# Reading a Nanobody Interface: Mutations Against Ribosomal Protein bS6

The target is small ribosomal subunit protein bS6, and the binder is a nanobody, a single antibody domain. Every structure and every binding effect described here is computed from predicted models; none is measured. Residues are numbered sequentially along each chain.

Target sequence: MPLYEHVMIARQDLSNTQAEGLIEHFGAVLSDNGGSLVDHEYWGVKTMAYKINKNRKGHYAFLRTDAPASAVQEMERLMRLHDDVMRVLTIKVDEHAEGPSVQMQKRDERDSRRERR

Starting nanobody: EVQLQESGGGLVQAGGSLRLSCAASGRTGYIFLMGWFRQAPGKEREFVAEIWVQDGDTYYADSVKGRFTISRDNAKNTVYLQMNSLKPEDTAVYYCAAQVINSPDLEYWGQGTQVTVSS

In silico complex, binder last:
């Protein structure tokens, strides 16, 4: 099946647990439509726009999926309708890299996160 | 990896116009955000404009709203910055930047192009 990668941005006032719950929810949407959420990374609260005068933040989630286009389209449709989801981006890819993204591997979060699980 | 190359900088009189280009090459299919930043001598690098690849949404710094327009050529993975009504305070090195889908931060930057606005 086609491979996709996604960024989903959820509104800032969610808790980390609520934001991670959205990932699980949309993973289930994919499964119900014949696809699968292969892997995901929660990137935390980050600034959405690089503005000096305004602070726009959201919970960033990165998803790796293996799904038919119809399942991805349905997931995106539901994401765009969801009150807590501010933005979704989907890119079709030729392959998923295994393991954490390059940026997560590079940053000095390795020991605290791995030890805490 | 992604490589970014800016072009179109130069010397222009106040009130004039200039169009910058940023061509992306490499793994361009992973880019979801492209933008322009600038740095004047002795100042911090500042945000100018950004464009979101999938939906074309754009955002601007207040100092350039109404004068600058960011746009994207989908077929060529090229982003443009149309700069109108230029002022001496727009003088800076302009940098193109990109964020890719598998990175939480801006990872890729061009080498910059000089824009000089004379009075």

In the modelled complex, the nanobody sits mainly on target strands, with nearby loops and a helix at the edges. Binder Ile101, in the third loop (CDR3), packs on target Glu5, His6, Val7 and Ile91. Its neighbor Pro104 lies on target Trp43, Lys46 and Gln103, and binder Asp105 forms a salt bridge with target Lys46. From the second loop (CDR2), binder Asp55 and Asp57 both pair with target Arg87. In the first loop (CDR1), Tyr30 and Phe32 rest on target Val93 and Leu89. This design is the first incumbent; a mutant replaces it only if it is predicted to bind better.

## 1. Tyr30 to Arg and Glu50 to Lys

Binder Tyr30 (CDR1) packs on target Val93 and hydrogen-bonds to the backbone of Glu95, while binder Glu50 (CDR2) packs on target Ala49. What happens when both become positively charged?

Result: The pair is predicted to be neutral, and the incumbent stays. Arg30 gains a salt bridge with target Glu5 and keeps the Glu95 bond; Lys50 bonds to the backbone of target Ile52. The pose shifts and binder Phe47 leaves target Tyr50, which may offset the new charge pairing.

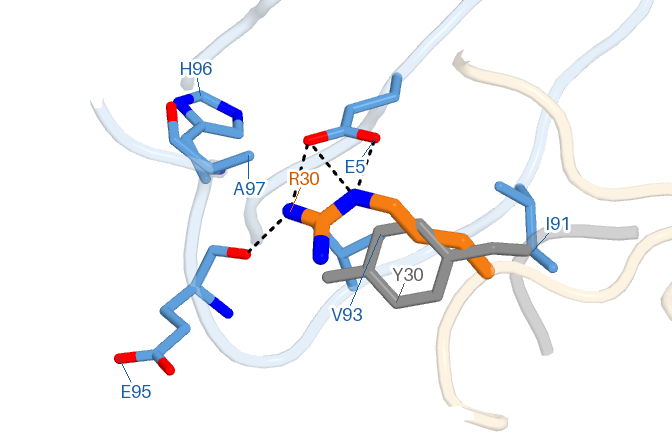
Tyr30 to Arg, with the old side chain gray, the new one orange and target residues Glu5, Ile91, Val93, Glu95, His96 and Ala97 blue. Each close-up shows one of several predicted models, with close polar atoms joined by dashes; the text goes by what most predictions agree on, which may be fewer bonds.

## 2. Gln99 to Val and Ile101 to Trp

In CDR3, binder Gln99 only grazes target Tyr50, while Ile101 packs on Glu5, His6, Val7 and Ile91. Can a larger aromatic at 101, beside a nonpolar residue at 99, do more?

Result: The calculation rates this mutant neutral, so the incumbent is unchanged. Trp101 reaches target Trp43 and Phe62 but leaves His6, and Val99 packs on Tyr50. The pose moves, and binder Pro104 loses Trp43 and Gln103. Added aromatic contact is probably balanced by that loss.

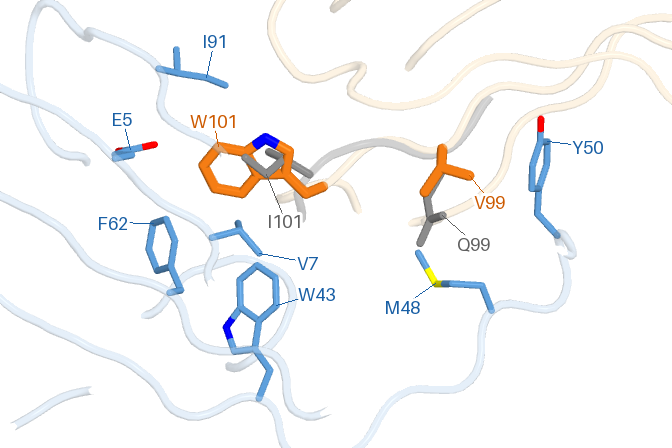
Ile101 to Trp and Gln99 to Val, the old binder laid onto the new pose, with target residues including Glu5, Val7, Trp43, Tyr50, Phe62 and Ile91.

## 3. Tyr59 to Glu

Binder Tyr59 (CDR2) packs on target Lys51 and hydrogen-bonds to Arg87. Does an acidic side chain suit this basic neighborhood?

Result: The mutation is computed to be neutral and is not kept. Glu59 forms a salt bridge with target Arg56 in place of both old contacts. One favorable interaction seems to be exchanged for others.

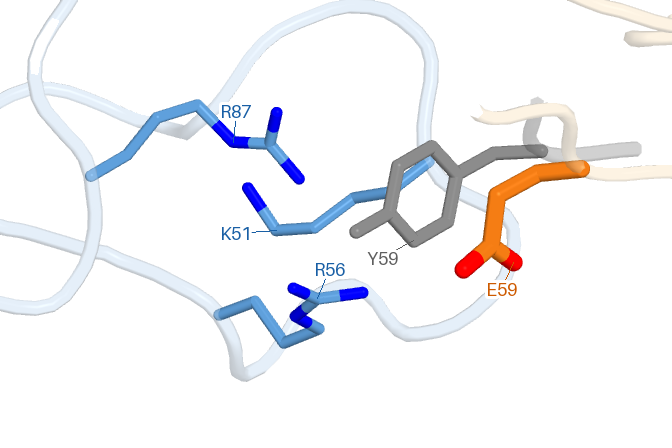
Tyr59 to Glu, with target Lys51, Arg56 and Arg87.

## 4. Tyr30 to Val and Ile31 to Val

Tyr30 again starts with its Val93 packing and its bond to the Glu95 backbone; neighboring binder Ile31 has no steady target contact. How much depends on these CDR1 side chains?

Result: Little changes: the mutant is predicted to be neutral, and the incumbent remains. Val30 merely brushes target Ile91, and Val31 still touches nothing steadily. Elsewhere, binder Leu33 gains packing on target Tyr50, which may compensate.

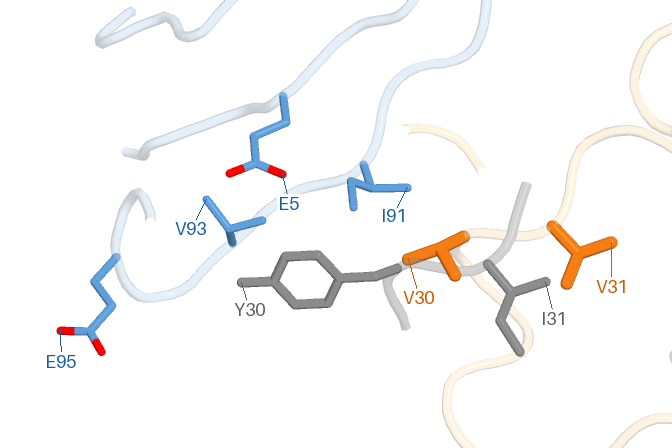
Tyr30 to Val and Ile31 to Val, with target Glu5, Ile91, Val93 and Glu95.

## 5. Glu50 to Ile and Pro104 to Val

Binder Glu50 packs on target Ala49, and Pro104 packs on Trp43, Lys46 and Gln103. What do two nonpolar, branched side chains do here?

Result: This mutant is predicted to boost binding and becomes the incumbent, carrying Ile50 and Val104 forward. Ile50 packs on target Tyr50. Val104 keeps its old partners, adds Tyr60 and makes a backbone hydrogen bond to Gln103. Nonpolar side chains plausibly suit these aromatic surroundings, though the two mutations' shares are not separated.

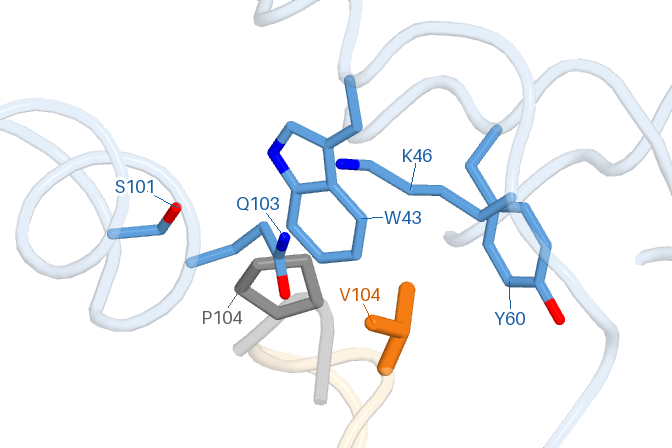
Pro104 to Val, with target Trp43, Lys46, Tyr60, Ser101 and Gln103.

## 6. Asp55 to Leu and Ile101 to Tyr

Binder Asp55 (CDR2) forms a salt bridge with target Arg87. Ile101 now packs on Leu89 as well as Glu5, His6, Val7 and Ile91. Can the interface absorb changes at both places?

Result: The mutant is strongly disfavored by the calculation, and the incumbent stays. The model no longer settles on a trustworthy placement, so no new contacts can be read. Losing the negative charge opposite Arg87 may contribute, but the pair leaves the cause open.

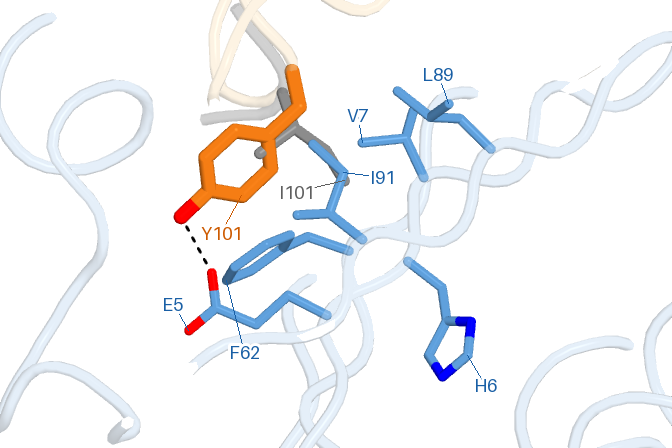
Ile101 to Tyr, with target Glu5, His6, Val7, Phe62, Leu89 and Ile91.

## 7. Asn102 to Asp

Binder Asn102 (CDR3) packs on target Val102 and shares a backbone-to-backbone hydrogen bond with Gln103. What does a negative charge of nearly the same size change?

Result: The mutation is predicted to be neutral and is not adopted. Asp102 keeps both contacts, adds packing on target Phe62 and Ser101, and bonds to the backbone of Val102. Meanwhile binder Asp57 loses its packing on Arg87, a possible counterweight.

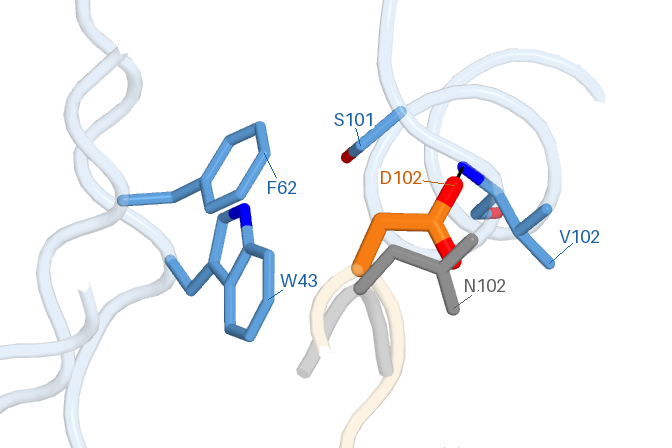
Asn102 to Asp, with target Trp43, Phe62, Ser101 and Val102.

## 8. Asp57 to Glu and Ile101 to Arg

Binder Asp57 packs on and forms a salt bridge with target Arg87, while Ile101 holds its largely nonpolar patch. What follows from a longer acid at 57 and a positive charge at 101?

Result: Binding is predicted to diminish sharply, and the incumbent stands. The modelled pose is unreliable, so neither new side chain has contacts worth interpreting. This pair alone cannot say which mutation matters.

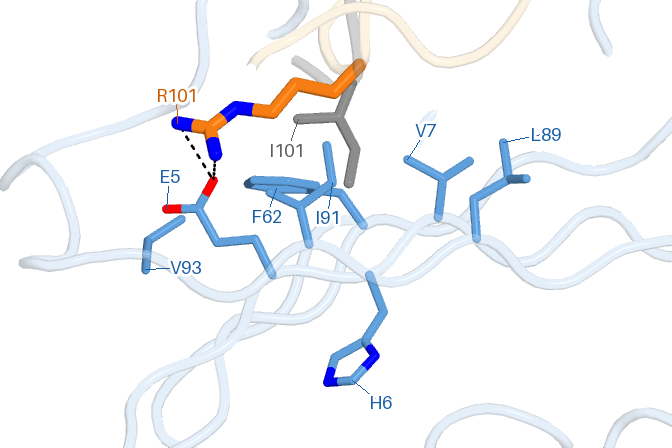
Ile101 to Arg, with target residues including Glu5, Val7, Phe62, Leu89 and Ile91.

## 9. Phe32 to Leu and Asn102 to Phe

Binder Phe32 (CDR1) packs on target Val7, Ile9 and Leu89; Asn102 has its Val102 packing and backbone bond to Gln103. Is the interface better with the aromatic at 102 instead of 32?

Result: The mutant is computed to be unfavorable, and the incumbent is retained. Leu32 keeps only Leu89. Phe102 still makes a backbone hydrogen bond to Gln103 but loses its packing on Val102, and binder Ile101 leaves Glu5. The bulky Phe102 may fit poorly, although the effects remain combined.

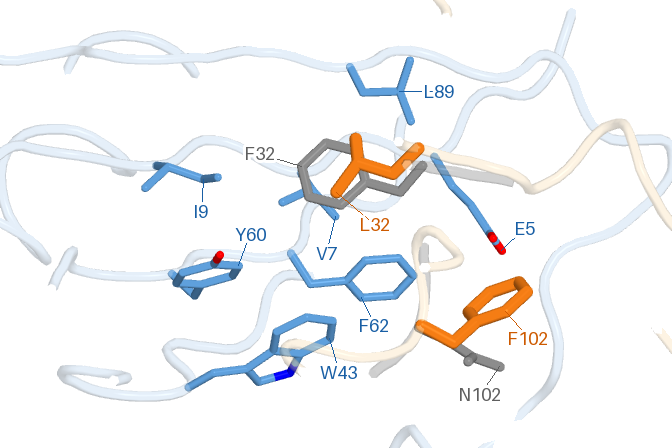
Asn102 to Phe and Phe32 to Leu, with target residues including Glu5, Val7, Ile9, Phe62 and Leu89.

## 10. Asp57 to Glu and Gln99 to Met

Asp57 pairs with target Arg87 as before, and Gln99 just reaches Ala49. Is a longer acid as good as a short one, with a nonpolar residue at 99?

Result: The pair is predicted to be deleterious and is dropped. Glu57 preserves the salt bridge but not the packing on Arg87, and Met99 finds no steady partner. Binder Tyr59 also loses its bond to target Asn53. The longer acid may fit less closely, but Met99 could share the blame.

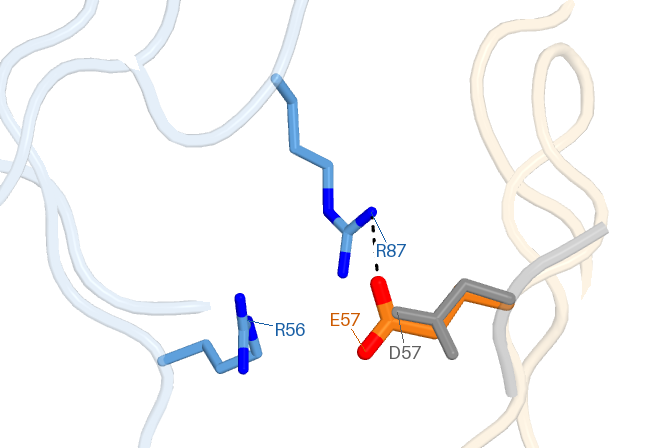
Asp57 to Glu, with target Arg56 and Arg87.

## 11. Leu106 to Tyr

Binder Leu106, late in CDR3, lightly touches target Ala49. Does an aromatic side chain gain from the nearby Tyr50?

Result: The calculation finds it neutral, leaving the incumbent in place. Tyr106 does pack on target Tyr50, and binder Asn102 reaches Phe62, but Tyr59 loses its bond to Asn53. The gains and the loss may roughly cancel.

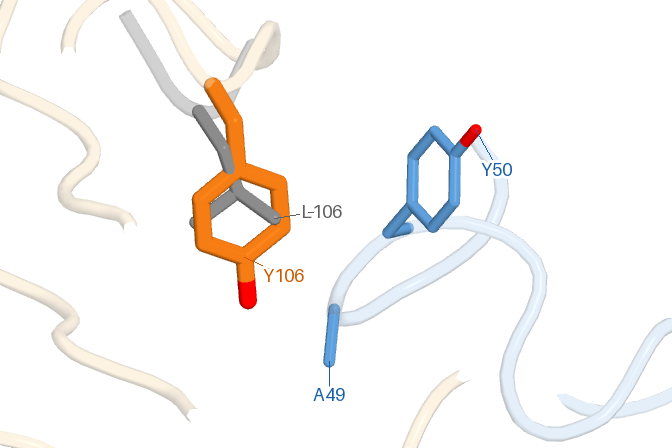
Leu106 to Tyr, with target Ala49 and Tyr50.

## 12. Ile101 to Arg

Here the mutation at 101 stands alone, with Asp57 intact. Ile101 packs on target Glu5, His6, Val7, Leu89 and Ile91. Can arginine replace it?

Result: The mutation is strongly disfavored by the calculation, and the incumbent holds. Again no dependable placement emerges. A positive charge is probably costly among Val7, Leu89 and Ile91, even with Glu5 nearby. This single change is enough to upset the prediction without any help from Glu57.

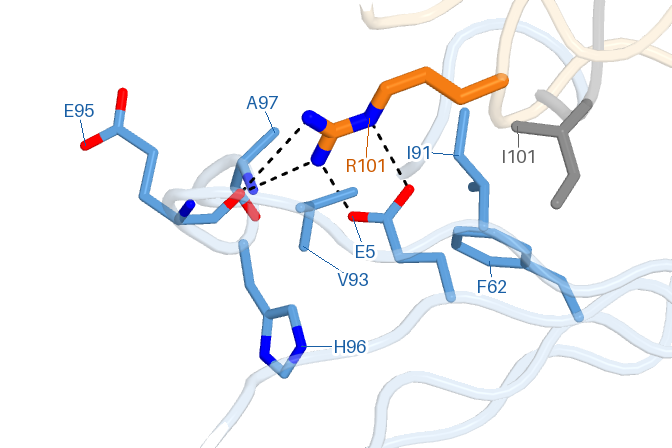
Ile101 to Arg, with target residues including Glu5, Phe62, Ile91, Val93 and Glu95.

## 13. Gly29 to Asn and Asn102 to Asp

Binder Gly29 (CDR1) barely meets target Ile91. Asn102 packs on Val102 and shares the backbone bond with Gln103. What does Asp102 do when Asn29 accompanies it?

Result: The mutant is predicted to be beneficial and becomes the incumbent, now carrying Asn29 and Asp102 with Ile50 and Val104. Asn29 lightly touches Ile91 and Lys92, while Asp102 keeps the old contacts. These small changes do not explain the gain. Asp102 alone is neutral in trial 7, so Asn29 or the combination may matter.

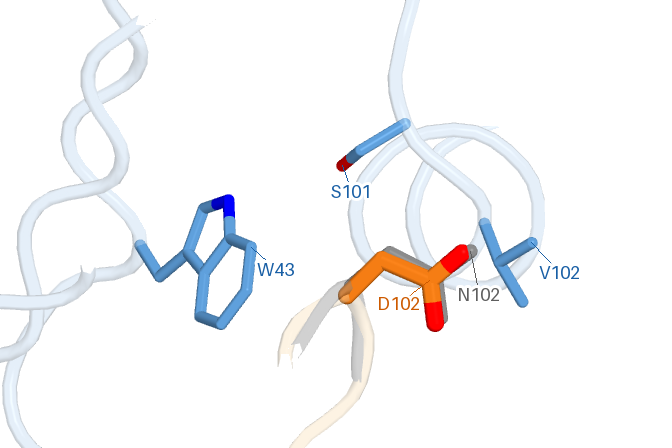
Asn102 to Asp, with target Trp43, Ser101 and Val102.

## 14. Trp52 to Met and Ser103 to Ile

Binder Trp52 (CDR2) packs on target Ile9, Met48 and Arg87. Ser103 (CDR3) packs on Val102 and hydrogen-bonds to Gln103. Can flexible and branched nonpolar side chains take over?

Result: This mutant is predicted to diminish binding, so the incumbent remains. Met52 packs on Tyr50, Arg87 and Leu89; Ile103 packs on Val102, Gln103 and Lys106. The pose shifts, and binder Ile101 loses Leu89. Isoleucine's side chain cannot replace serine's hydrogen bond, a possible cost, but the effects are not separated.

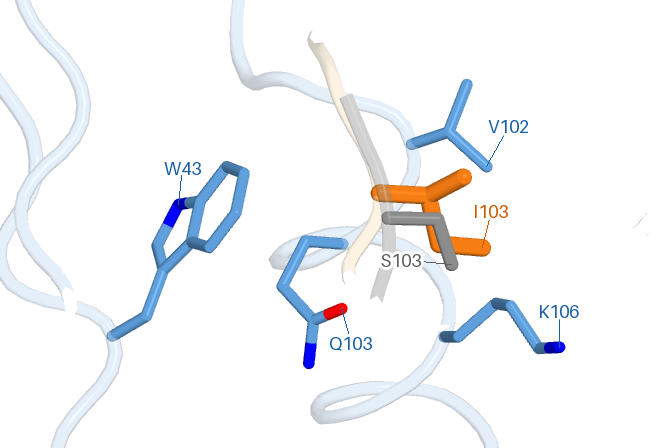
Ser103 to Ile, with target Trp43, Val102, Gln103 and Lys106.

## 15. Val104 to Met

Binder Val104 packs on target Trp43, Lys46, Tyr60 and Gln103, with a backbone hydrogen bond to Gln103. Does a longer nonpolar side chain improve on it?

Result: The mutation is computed to be unfavorable and is not kept. Met104 retains every one of those contacts, while binder Phe32 loses Ile9. The contacts explain little; methionine's greater length may simply fit less well.

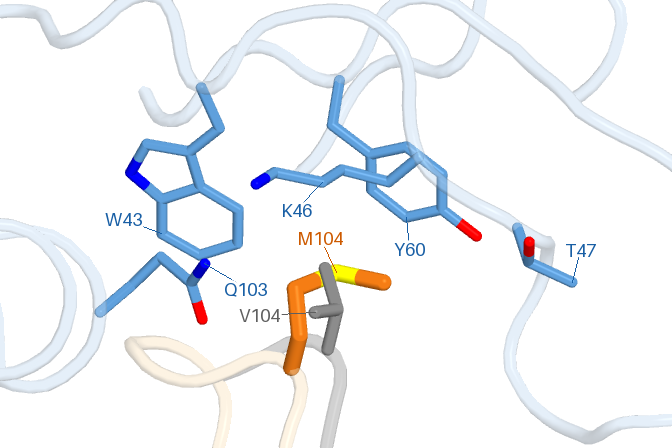
Val104 to Met, with target Trp43, Lys46, Thr47, Tyr60 and Gln103.

## 16. Asp105 to Gly

Binder Asp105 (CDR3) now forms its salt bridge with target Lys106. What remains when the side chain is removed?

Result: The change is predicted to be strongly deleterious, and the incumbent stays. The complex loses its well-defined pose. Glycine cannot supply the negative charge that pairs with lysine, a likely part of the loss.

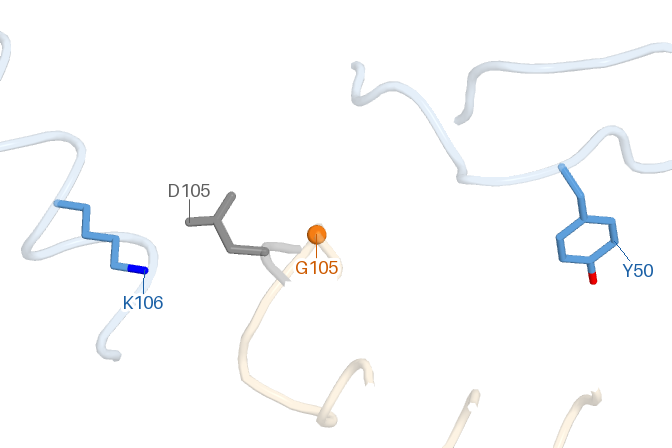
Asp105 to Gly, with target Tyr50 and Lys106.

## 17. Phe32 to Val

Binder Phe32 packs on target Val7, Ile9 and Leu89. Can a much smaller nonpolar side chain serve here?

Result: The mutation is favored by the calculation, and Val32 joins the incumbent. It keeps only Leu89, but binder Asn29 now bonds to the backbone of Lys92 and Trp52 packs on Leu89. The smaller side chain may let its neighbors settle better.

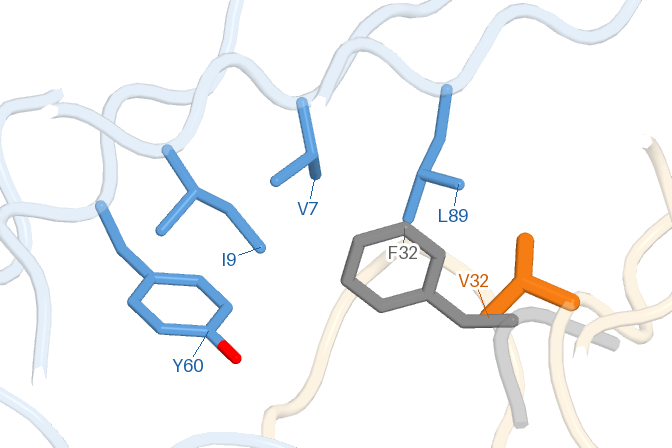
Phe32 to Val, with target Val7, Ile9, Tyr60 and Leu89.

## 18. Ser103 to Arg and Val104 to Met

Binder Ser103 packs on target Val102; Val104 holds Trp43, Lys46, Tyr60 and Gln103. Does Met104 fare differently beside a long, charged neighbor?

Result: The mutant is predicted to be deleterious, and the incumbent stands. Arg103 packs on Val102 and Gln103, but Met104 loses its packing on Gln103, and binder Asn29 loses its Lys92 bond. Met104 is also unfavorable alone, so Arg103's share is unclear.

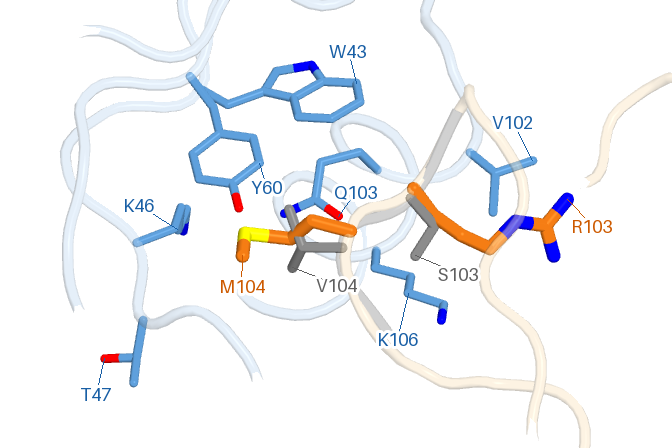
Val104 to Met and Ser103 to Arg, with target residues including Trp43, Lys46, Tyr60, Val102, Gln103 and Lys106.

## The best design

The overall best is the mutant from trial 17, with Asn29, Val32, Ile50, Asp102 and Val104. It is strongly favored over the starting design by the calculation.

Best nanobody: EVQLQESGGGLVQAGGSLRLSCAASGRTNYIVLMGWFRQAPGKEREFVAIIWVQDGDTYYADSVKGRFTISRDNAKNTVYLQMNSLKPEDTAVYYCAAQVIDSVDLEYWGQGTQVTVSS

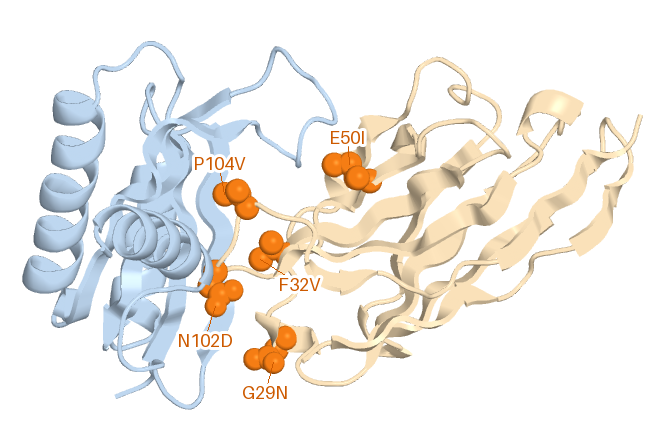
The whole final complex, with the target pale blue, the binder pale orange and the side chains that differ from the start shown as orange spheres.

## What this target wants from a binder

The predictions favor a nonpolar side chain at binder 101, against target Val7 and Ile91. Isoleucine serves well, tryptophan is tolerated beside Val99, and arginine is the clearest thing to avoid. At 104, compact valine is preferred to methionine among Trp43, Lys46, Tyr60 and Gln103.

Negative charge matters at the edges. Asp105 should stay to meet the target's lysines; glycine there is strongly disfavored. Asp55 and Asp57 face Arg87 and are best kept, though their replacements are tested only in pairs.

At 32, small valine is favored over phenylalanine against Leu89. Ile50 arrives with Val104, and Asn29 with Asp102, so their separate merits remain uncertain; Asp102 alone is neutral. Phe102 appears only in an unfavorable pair. Trp52 and Ser103 are also safer unchanged, again on paired evidence.

Positions 30, 59 and 106 look forgiving in the changes tried. The broad lesson is to keep the center nonpolar and well fitted, keep acids opposite Arg87 and the lysines, and not assume that a bigger side chain or an extra contact means stronger predicted binding.